The target is a cysteine desulfurase from Lactobacillaceae: MAFEKAVKLLGDTDTYTISSDIKSYALRDLGFTISKRGTYSYEAPLDQKSPFTPAARLKITVSPELDGFKMNTVNQSGTMSVNIFSHDRTAEFTEQLNFILANLIARDVLVKN

The starting binder is a nanobody: EVQLVESGGGLVQPGGSLTLSCAASGFKFNIGPVAWYRQAPGKKRELVAGIIPFNRLTYMDSVKGRFTISRDNAKNSVYLQMNSLRAEDTAVYYCATEYTRDGYAGTGSGGDTLWGQGTLVTVSS

Modelled complex:
């Protein structure tokens, strides 16, 4: 999919926007890896009890120009979106999601609308 | 060569302590998931302790309060401090991390799990 300036996760009511103050050093400090083409990638389990076989994961990519991003909550293989907000384990998954996003917001990567 | 090497296992009395170390070579740990697993003979490998993004810690119930996982990125190492050891803690202990598609260990990318060779802990009187 194309990089966008604003993203709403499947089933979420909140929208997140890439910050105009985003810096490459903040992405590196937060644990993003960079591809040969310069795309920044971050993935994290939302399932604290099964971090290597998580029922849901957060995926984020940021464009090399730092002007767009993609964000999705996905299944273990990363092949299909998962609506964590209607999931039986929503309290667990959304708690971890909100923790991760708060850290990204604190480092001026994202803005919550 | 990309690998994880565990050390620090051995024979210890019940109530004793051991510190396990896991050193990464050929890559750098980051803030991604790292964990210790254990496997006793005839049993499934089970998660003992893990570190997930932004240094959140998880422990299996039976080790909570007795074991502490930590990571020292400057030393490129992960540790498991094991206190108040019991006979049921006897197992081979493995460290693990998620291996990214570009060859770097990363956060929960759905890539292969990289395992060490294991270090044996025996708790016996």
């Amino acid at each position: 999919m194309a990089f966008e300036k604003a993203v709403k996760l499947l089933g979420d009511t909140d929208t997140y926007t890439i910050s105009s103050d985003i810096k490459s050093y903040a992405l590196r400090d937060l644990g993003f890896t960079i591809s040969k083409r310069g795309t920044y990638s971050y993935e994290a389990p939302l399932d604290q009890k099964s971090p290597f076989t998580p029922a849901a994961r957060l995926k984020i990519t940021v464009s090399p120009e730092l002007d767009g991003f993609k964000m999705n909550t996905v299944n273990q293989s990363g092949t299909m979106s998962v609506n964590i907000f209607s999931h039986d384990r929503t309290a667990e998954f959304t708690e971890q999601l909100n923790f991760i996003l708060a850290n990204l917001i604190a480092r001026d990567v994202l803005v919550k609308n | 060569e990309v690998q994880l090497v565990e050390s620090g296992g051995g024979l210890v009395q019940p109530g004793g302590s051991l510190t396990l170390s896991c050193a990464a070579s050929g890559f750098k740990f980051n803030i991604g998931p790292v964990a210790w697993y254990r496997q006793a003979p005839g049993k499934k490998r089970e998660l003992v302790a893990g570190i997930i993004p932004f240094n959140r810690l998880t422990y299996m119930d039976s080790v909570k309060g007795r074991f502490t996982i930590s990571r020292d990125n400057a030393k490129n190492s992960v540790y498991l401090q094991m206190n108040s050891l019991r006979a049921e803690d006897t197992a081979v202990y493995y460290c693990a991390t998620e291996y990214t598609r570009d060859g770097y260990a990363g956060t929960g990318s759905g890539g292969d799990t990289l395992w060490g060779q294991g270090t044996l802990v025996t708790v016996s009187s």

The site on the target combines a largely hydrophobic helical patch (Leu30, Phe99, Ile100), its polar neighbors Glu95 and Gln96, strands bearing Tyr42 to Pro45 and Arg57, and a loop carrying Gln48, Pro51 and Phe52. Numbering is sequential along each chain, with no antibody scheme. All structures and binding outcomes here are computed, with no experiment behind them. Each variant is built on and compared with the best design so far, called the reference.

With A96I and R101H, both in CDR3, predicted binding is essentially unchanged. Ile96 rests against the target's Phe52 as the alanine does, and neither side chain at binder position 101 makes a lasting contact. The starting design remains the reference.

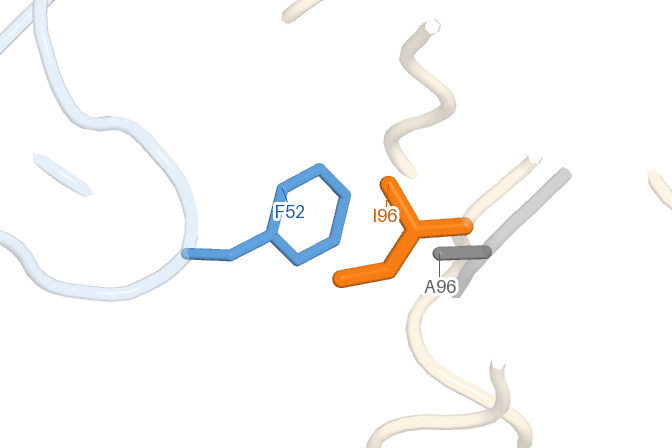
A96I beside the target's Phe52, with the old side chain in gray, the new one in orange and target residues in blue. The close-ups each come from a single predicted structure, whose polar contacts are dashed; a bond that most other predictions lack is treated as absent in the text.

The CDR3 mutations G108E, S109G and G110P rank about level and are not kept. The binder loses backbone hydrogen bonds to the target's Arg57 and packing against Glu43, while its Pro33 gains the target's Pro45. The contacts don't explain why the losses cost so little.

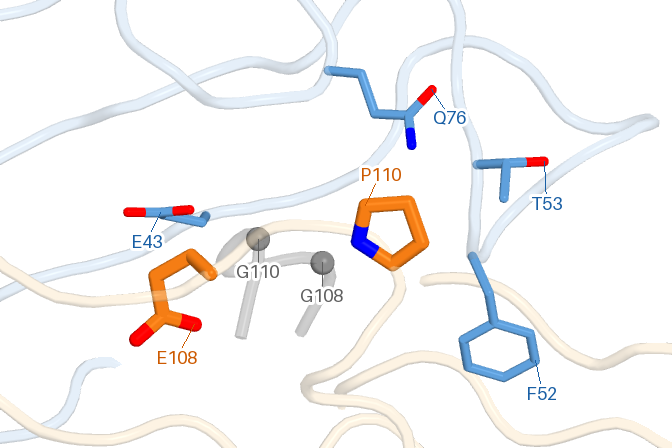
G110P and G108E near the target's Glu43 and Gln76, with the old binder laid onto the new pose.

Combining I31N, I52H and P53I is predicted to weaken binding. The original residues cover the target's Leu30, Gly31 and parts of the stretch from Ala44 to Pro51, whereas the variant cannot be placed reliably. Making two hydrophobic contact residues polar is a plausible cause, but no mutation can be singled out.

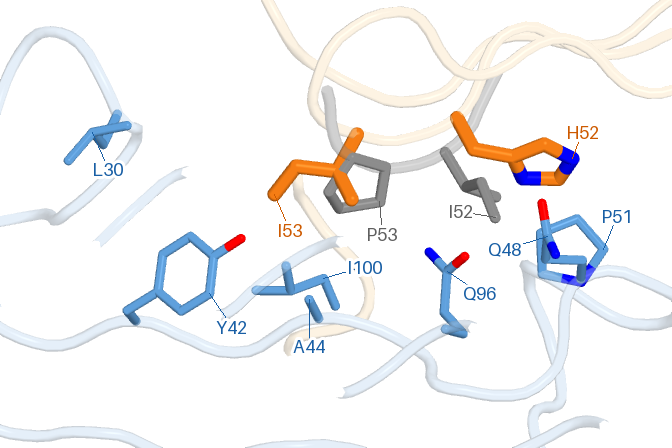
P53I and I52H among target residues including Ala44, Gln48 and Pro51.

P33I, alone in CDR1, comes out far ahead in the prediction and becomes the reference. Where proline touches only the target's Phe52, isoleucine also reaches Pro51. The binder's Leu47 and Thr107 gain contacts with the target's Lys49 and Tyr42, respectively. A larger, branched hydrocarbon probably fits the nonpolar rings of this loop better, and removing proline may also relax the backbone.

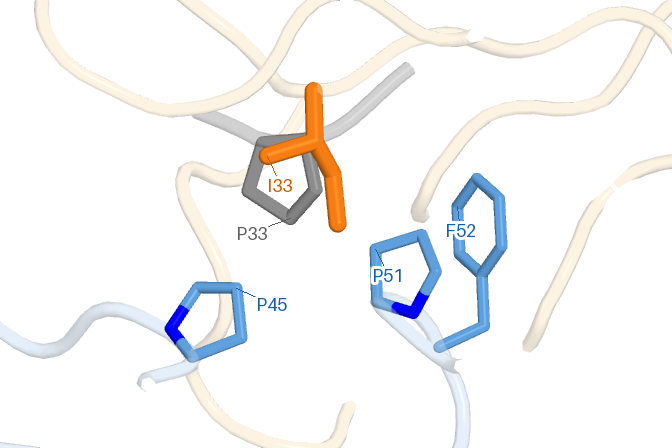
P33I with the target's Pro45, Pro51 and Phe52.

A35I with S109G ranks lower. Ile35 adds the target's Pro51 to an existing Phe52 contact, while Gly109 keeps a backbone hydrogen bond to the target's Arg57 but lets go of Glu43. The binder's Leu47 also shifts from the target's Lys49 to Pro51, perhaps a sign of crowding.

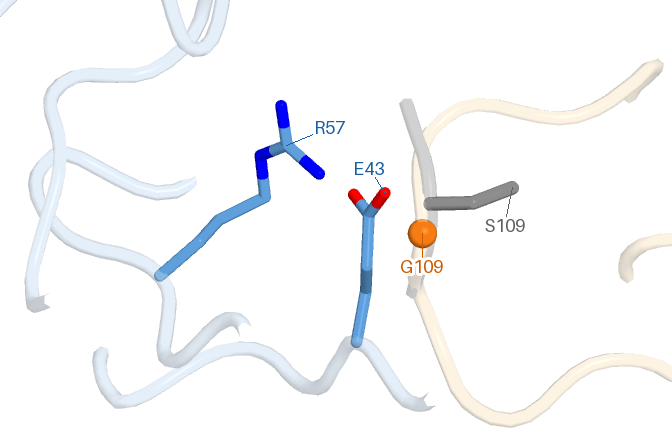
S109G beside the target's Glu43 and Arg57.

R56N, in CDR2, leaves predicted binding about where it is, so the reference stands. Asparagine gives up arginine's salt bridge with the target's Glu95 but still hydrogen-bonds to Gln96 and lies against Phe99. The charge pair appears dispensable, although new contacts from neighboring binder residues to Gln96 may compensate.

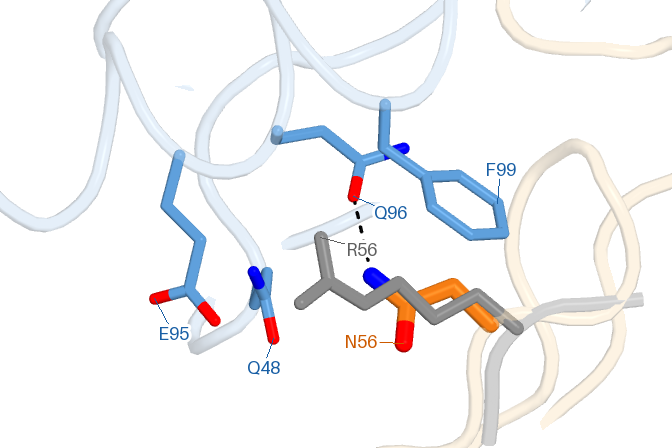
R56N with the target's Glu95, Gln96 and Phe99.

The pair P53M and A96F is computed to be unfavorable. Met53 keeps the target's Ala44 and trades Pro45 for Tyr42, and Phe96 stays on the target's Phe52. Meanwhile the binder's Ile33, Leu47 and Thr113 each lose a contact with the target loop, suggesting that the added bulk disturbs the fit.

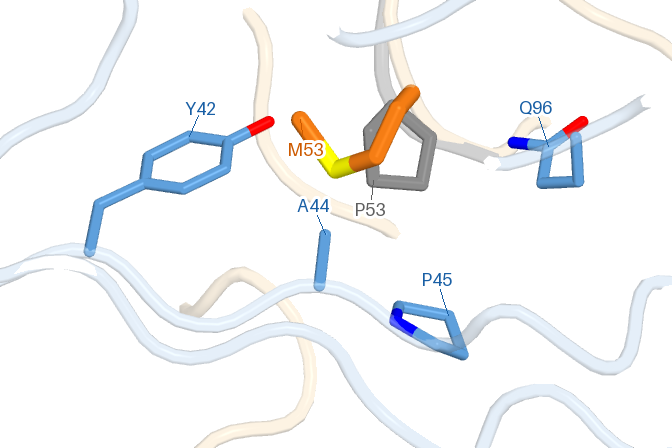
P53M near the target's Tyr42, Ala44 and Pro45.

With R56Y and G106T, predicted binding is improved, and both enter the reference. Tyr56 replaces the salt bridge with hydrogen bonds to the target's Glu95 and Gln48, and lies against Gln48, Gln96 and Phe99. The binder's Thr58 also bonds to the Gln48 backbone. A ring tipped with a hydroxyl seems suited to this partly polar surface. Binder position 106 has no persistent contact before or after, making tyrosine the likelier contributor, though this variant doesn't separate them.

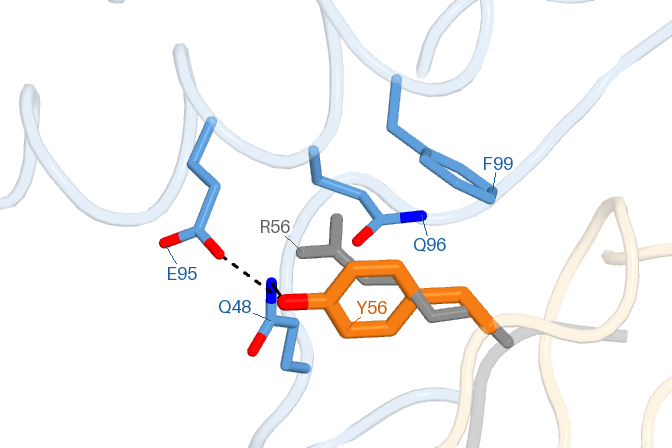
R56Y among the target's Gln48, Glu95, Gln96 and Phe99.

P53A, T107N and T113V together make no clear difference to the prediction and are set aside. Position 53 moves from the target's Ala44 and Pro45 to Ile100. Asn107 stays on the target's Tyr42 but exchanges a hydrogen bond to the Glu43 backbone for a backbone pairing with Ala44. Val113 touches the target's Phe52, as threonine does.

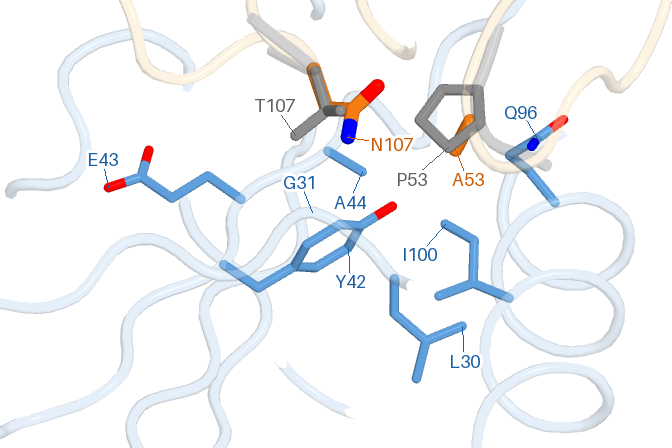
T107N and P53A with target residues including Tyr42, Glu43, Ala44 and Ile100.

I52Q plus S109R reduces predicted binding. Gln52 only grazes the target's Gln48, Pro51 and Gln96, where isoleucine sits snugly. Arg109 loses serine's contact with the target's Glu43 and brings a positive charge close to Arg57. Looser packing and charge repulsion could both contribute.

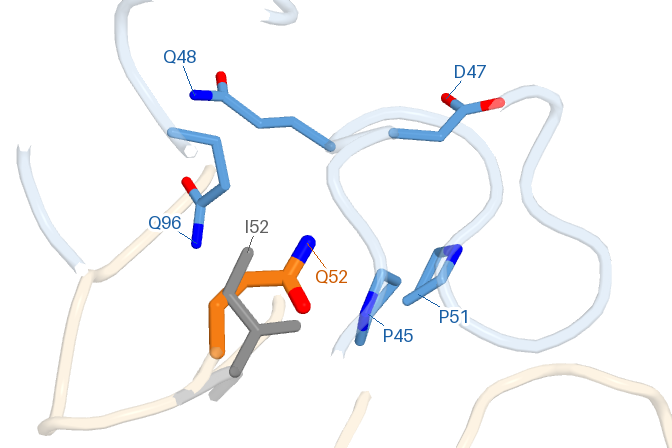
I52Q near the target's Gln48, Pro51 and Gln96.

The variant carrying I33P, I52L and Y56G falls far behind in the prediction. Leu52 retains isoleucine's contacts and Pro33 still meets the target's Phe52, but Gly56 forfeits tyrosine's hydrogen bonds and ring packing. Undoing P33I and removing that side chain are the likeliest causes.

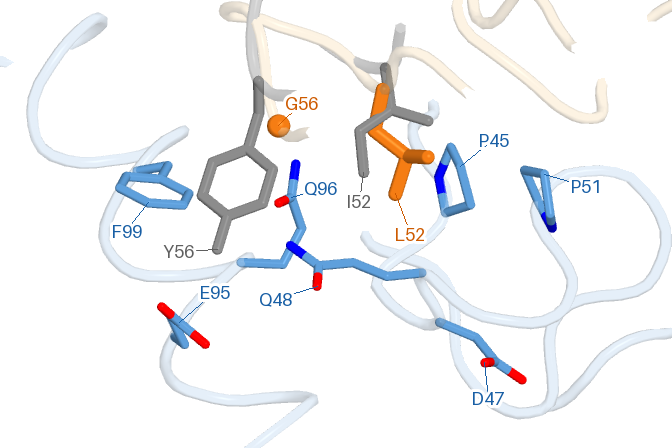
I52L and Y56G with target residues including Gln48, Pro51, Glu95 and Phe99.

On its own, T107N ranks lower. Threonine leans on the target's Tyr42 and hydrogen-bonds to the Glu43 backbone, whereas asparagine here only skims the strand. Since the same mutation is tolerated alongside P53A and T113V, those two may offset its cost.

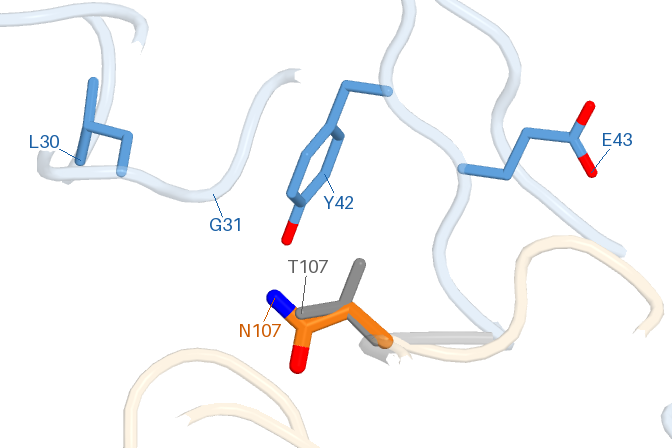
T107N beside the target's Leu30, Gly31, Tyr42 and Glu43.

Y56S with T113I is predicted to weaken binding. Ser56 hydrogen-bonds to the target's Gln48 and Gln96 and still touches Phe99, but loses the Glu95 bond and the packing against both glutamines. Ile113 stays on the target's Phe52, so suspicion falls mainly on the missing tyrosine.

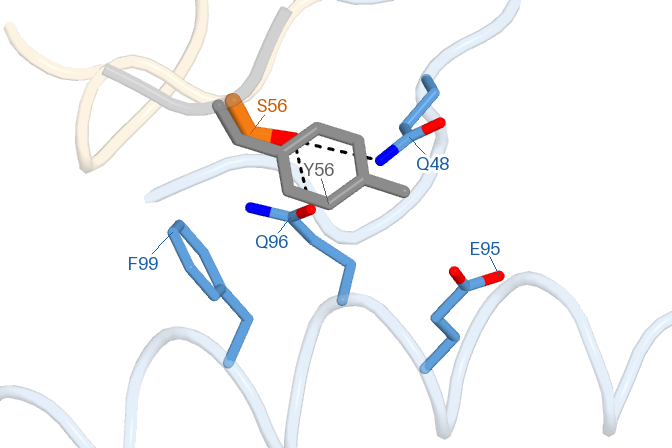
Y56S with the target's Gln48, Glu95, Gln96 and Phe99.

F54L and G108L are computed to be unfavorable together. Leu54 keeps the target's Leu30, Phe99, Ile100 and Asn103 but no longer reaches Leu104. Leu108 swaps a backbone hydrogen bond to the target's Arg57 for packing against Glu43, Pro45 and Arg57. The cost could lie in an underfilled helical patch, the loss of a flexible glycine, or both.

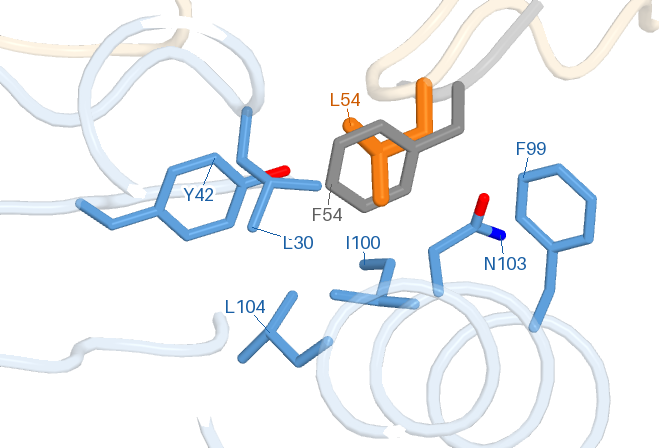
F54L among target residues including Leu30, Phe99, Ile100 and Leu104.

I52L, P53A and T113V are predicted to strengthen binding, and all three join the reference. Leu52 holds the target's Gln48 and Pro51 while releasing Gln96, Ala53 shifts from the target's strand to Ile100, and Val113 stays on its Phe52. The binder's Ile33 gains the target's Pro45, and Thr58 switches its hydrogen bond from the backbone of Gln48 to the side chain. This looks like modest hydrophobic repacking, with the credit belonging to the set.

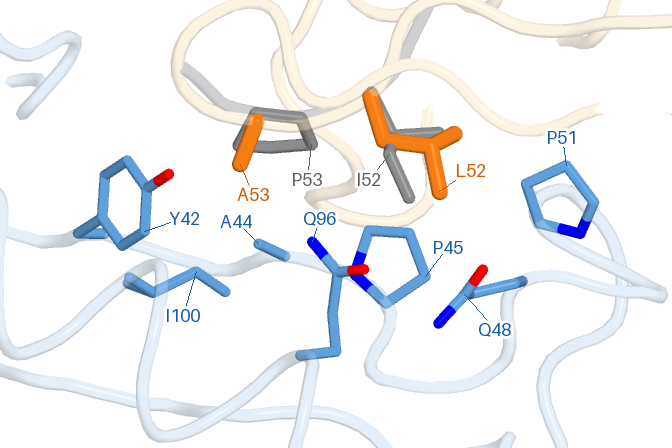
P53A and I52L near the target's Pro45, Gln48, Pro51 and Ile100.

A35I, T97M and S109K come out behind in the prediction. Met97 only brushes the target's Phe52 and Lys109 touches its Glu43, much like their predecessors. Ile35 again reaches the target's Pro51 as the binder's Leu47 leaves Lys49, and Tyr56 loses its hydrogen bond to the target's Gln48. The repeated shift hints that binder position 35 has little spare room.

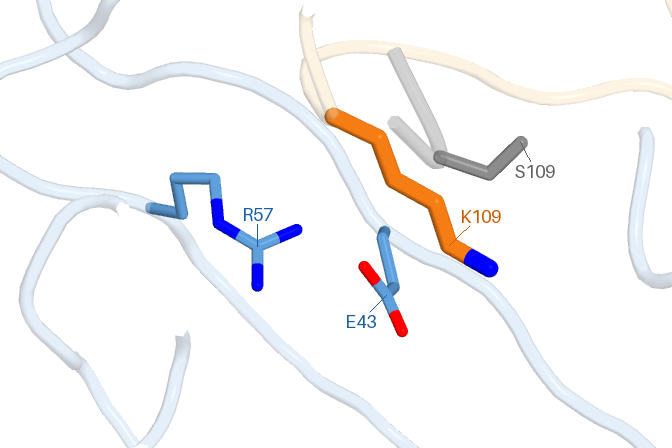
S109K near the target's Glu43 and Arg57, with the old binder laid onto the new pose.

The single mutation Y56L reduces predicted binding. Leucine still contacts the target's Gln48 and Phe99, but misses Gln96 and cannot form tyrosine's hydrogen bonds to Gln48 and Glu95. The binder's Thr58 loses its bond too. Hydrophobic bulk alone seems insufficient here.

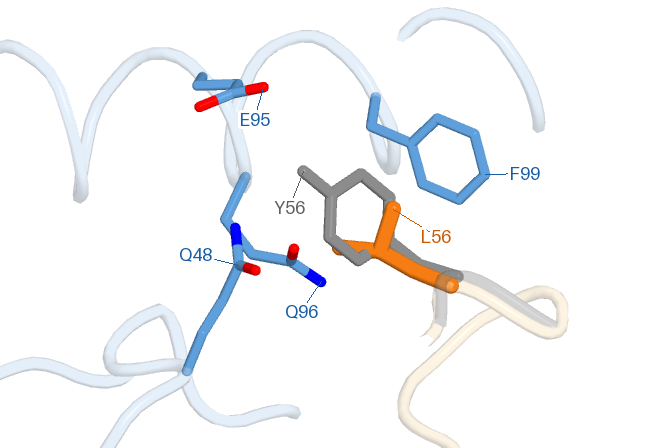
Y56L beside the target's Gln48, Glu95, Gln96 and Phe99.

The best design overall carries P33I, I52L, P53A, R56Y, G106T and T113V. It ranks far higher than the start, with a confidently predicted interface.

Its sequence is: EVQLVESGGGLVQPGGSLTLSCAASGFKFNIGIVAWYRQAPGKKRELVAGILAFNYLTYMDSVKGRFTISRDNAKNSVYLQMNSLRAEDTAVYYCATEYTRDGYATTGSGGDVLWGQGTLVTVSS

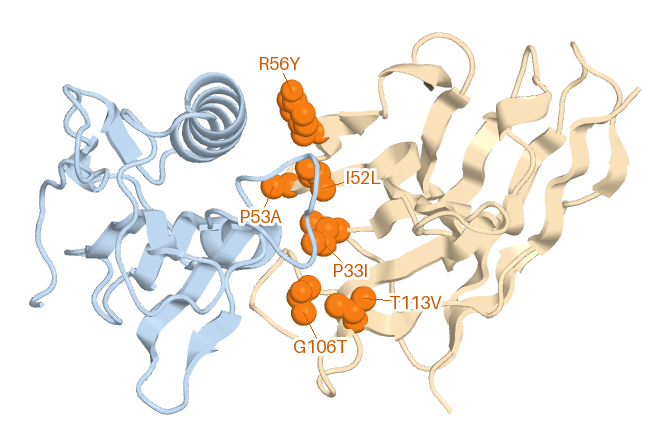
The final complex, with the target in pale blue, the binder in pale orange and side chains that differ from the start as orange spheres.

Against this target, the predictions favor a mostly hydrophobic cradle for the loop bearing Phe52. Isoleucine at binder position 33 gives the clearest gain, working alongside the binder's Ala35, Tyr37, Ala96, Glu98 and Val113. In CDR2 they favor an aliphatic residue at 52, a small one at 53, phenylalanine at 54 for the helical patch, and tyrosine at 56 to combine packing with hydrogen bonds to the target's Gln48 and Glu95. Threonine at binder position 107 suits the target's strand at Tyr42 and Glu43.

The choices to avoid in the binder are proline at 33, leucine at 56 and, taken alone, asparagine at 107. On the weaker evidence of combined mutations, the predictions also discourage extra bulk at 35 or 53, polar residues at 52, very small ones at 56, and positive charge at 109, near the target's Arg57.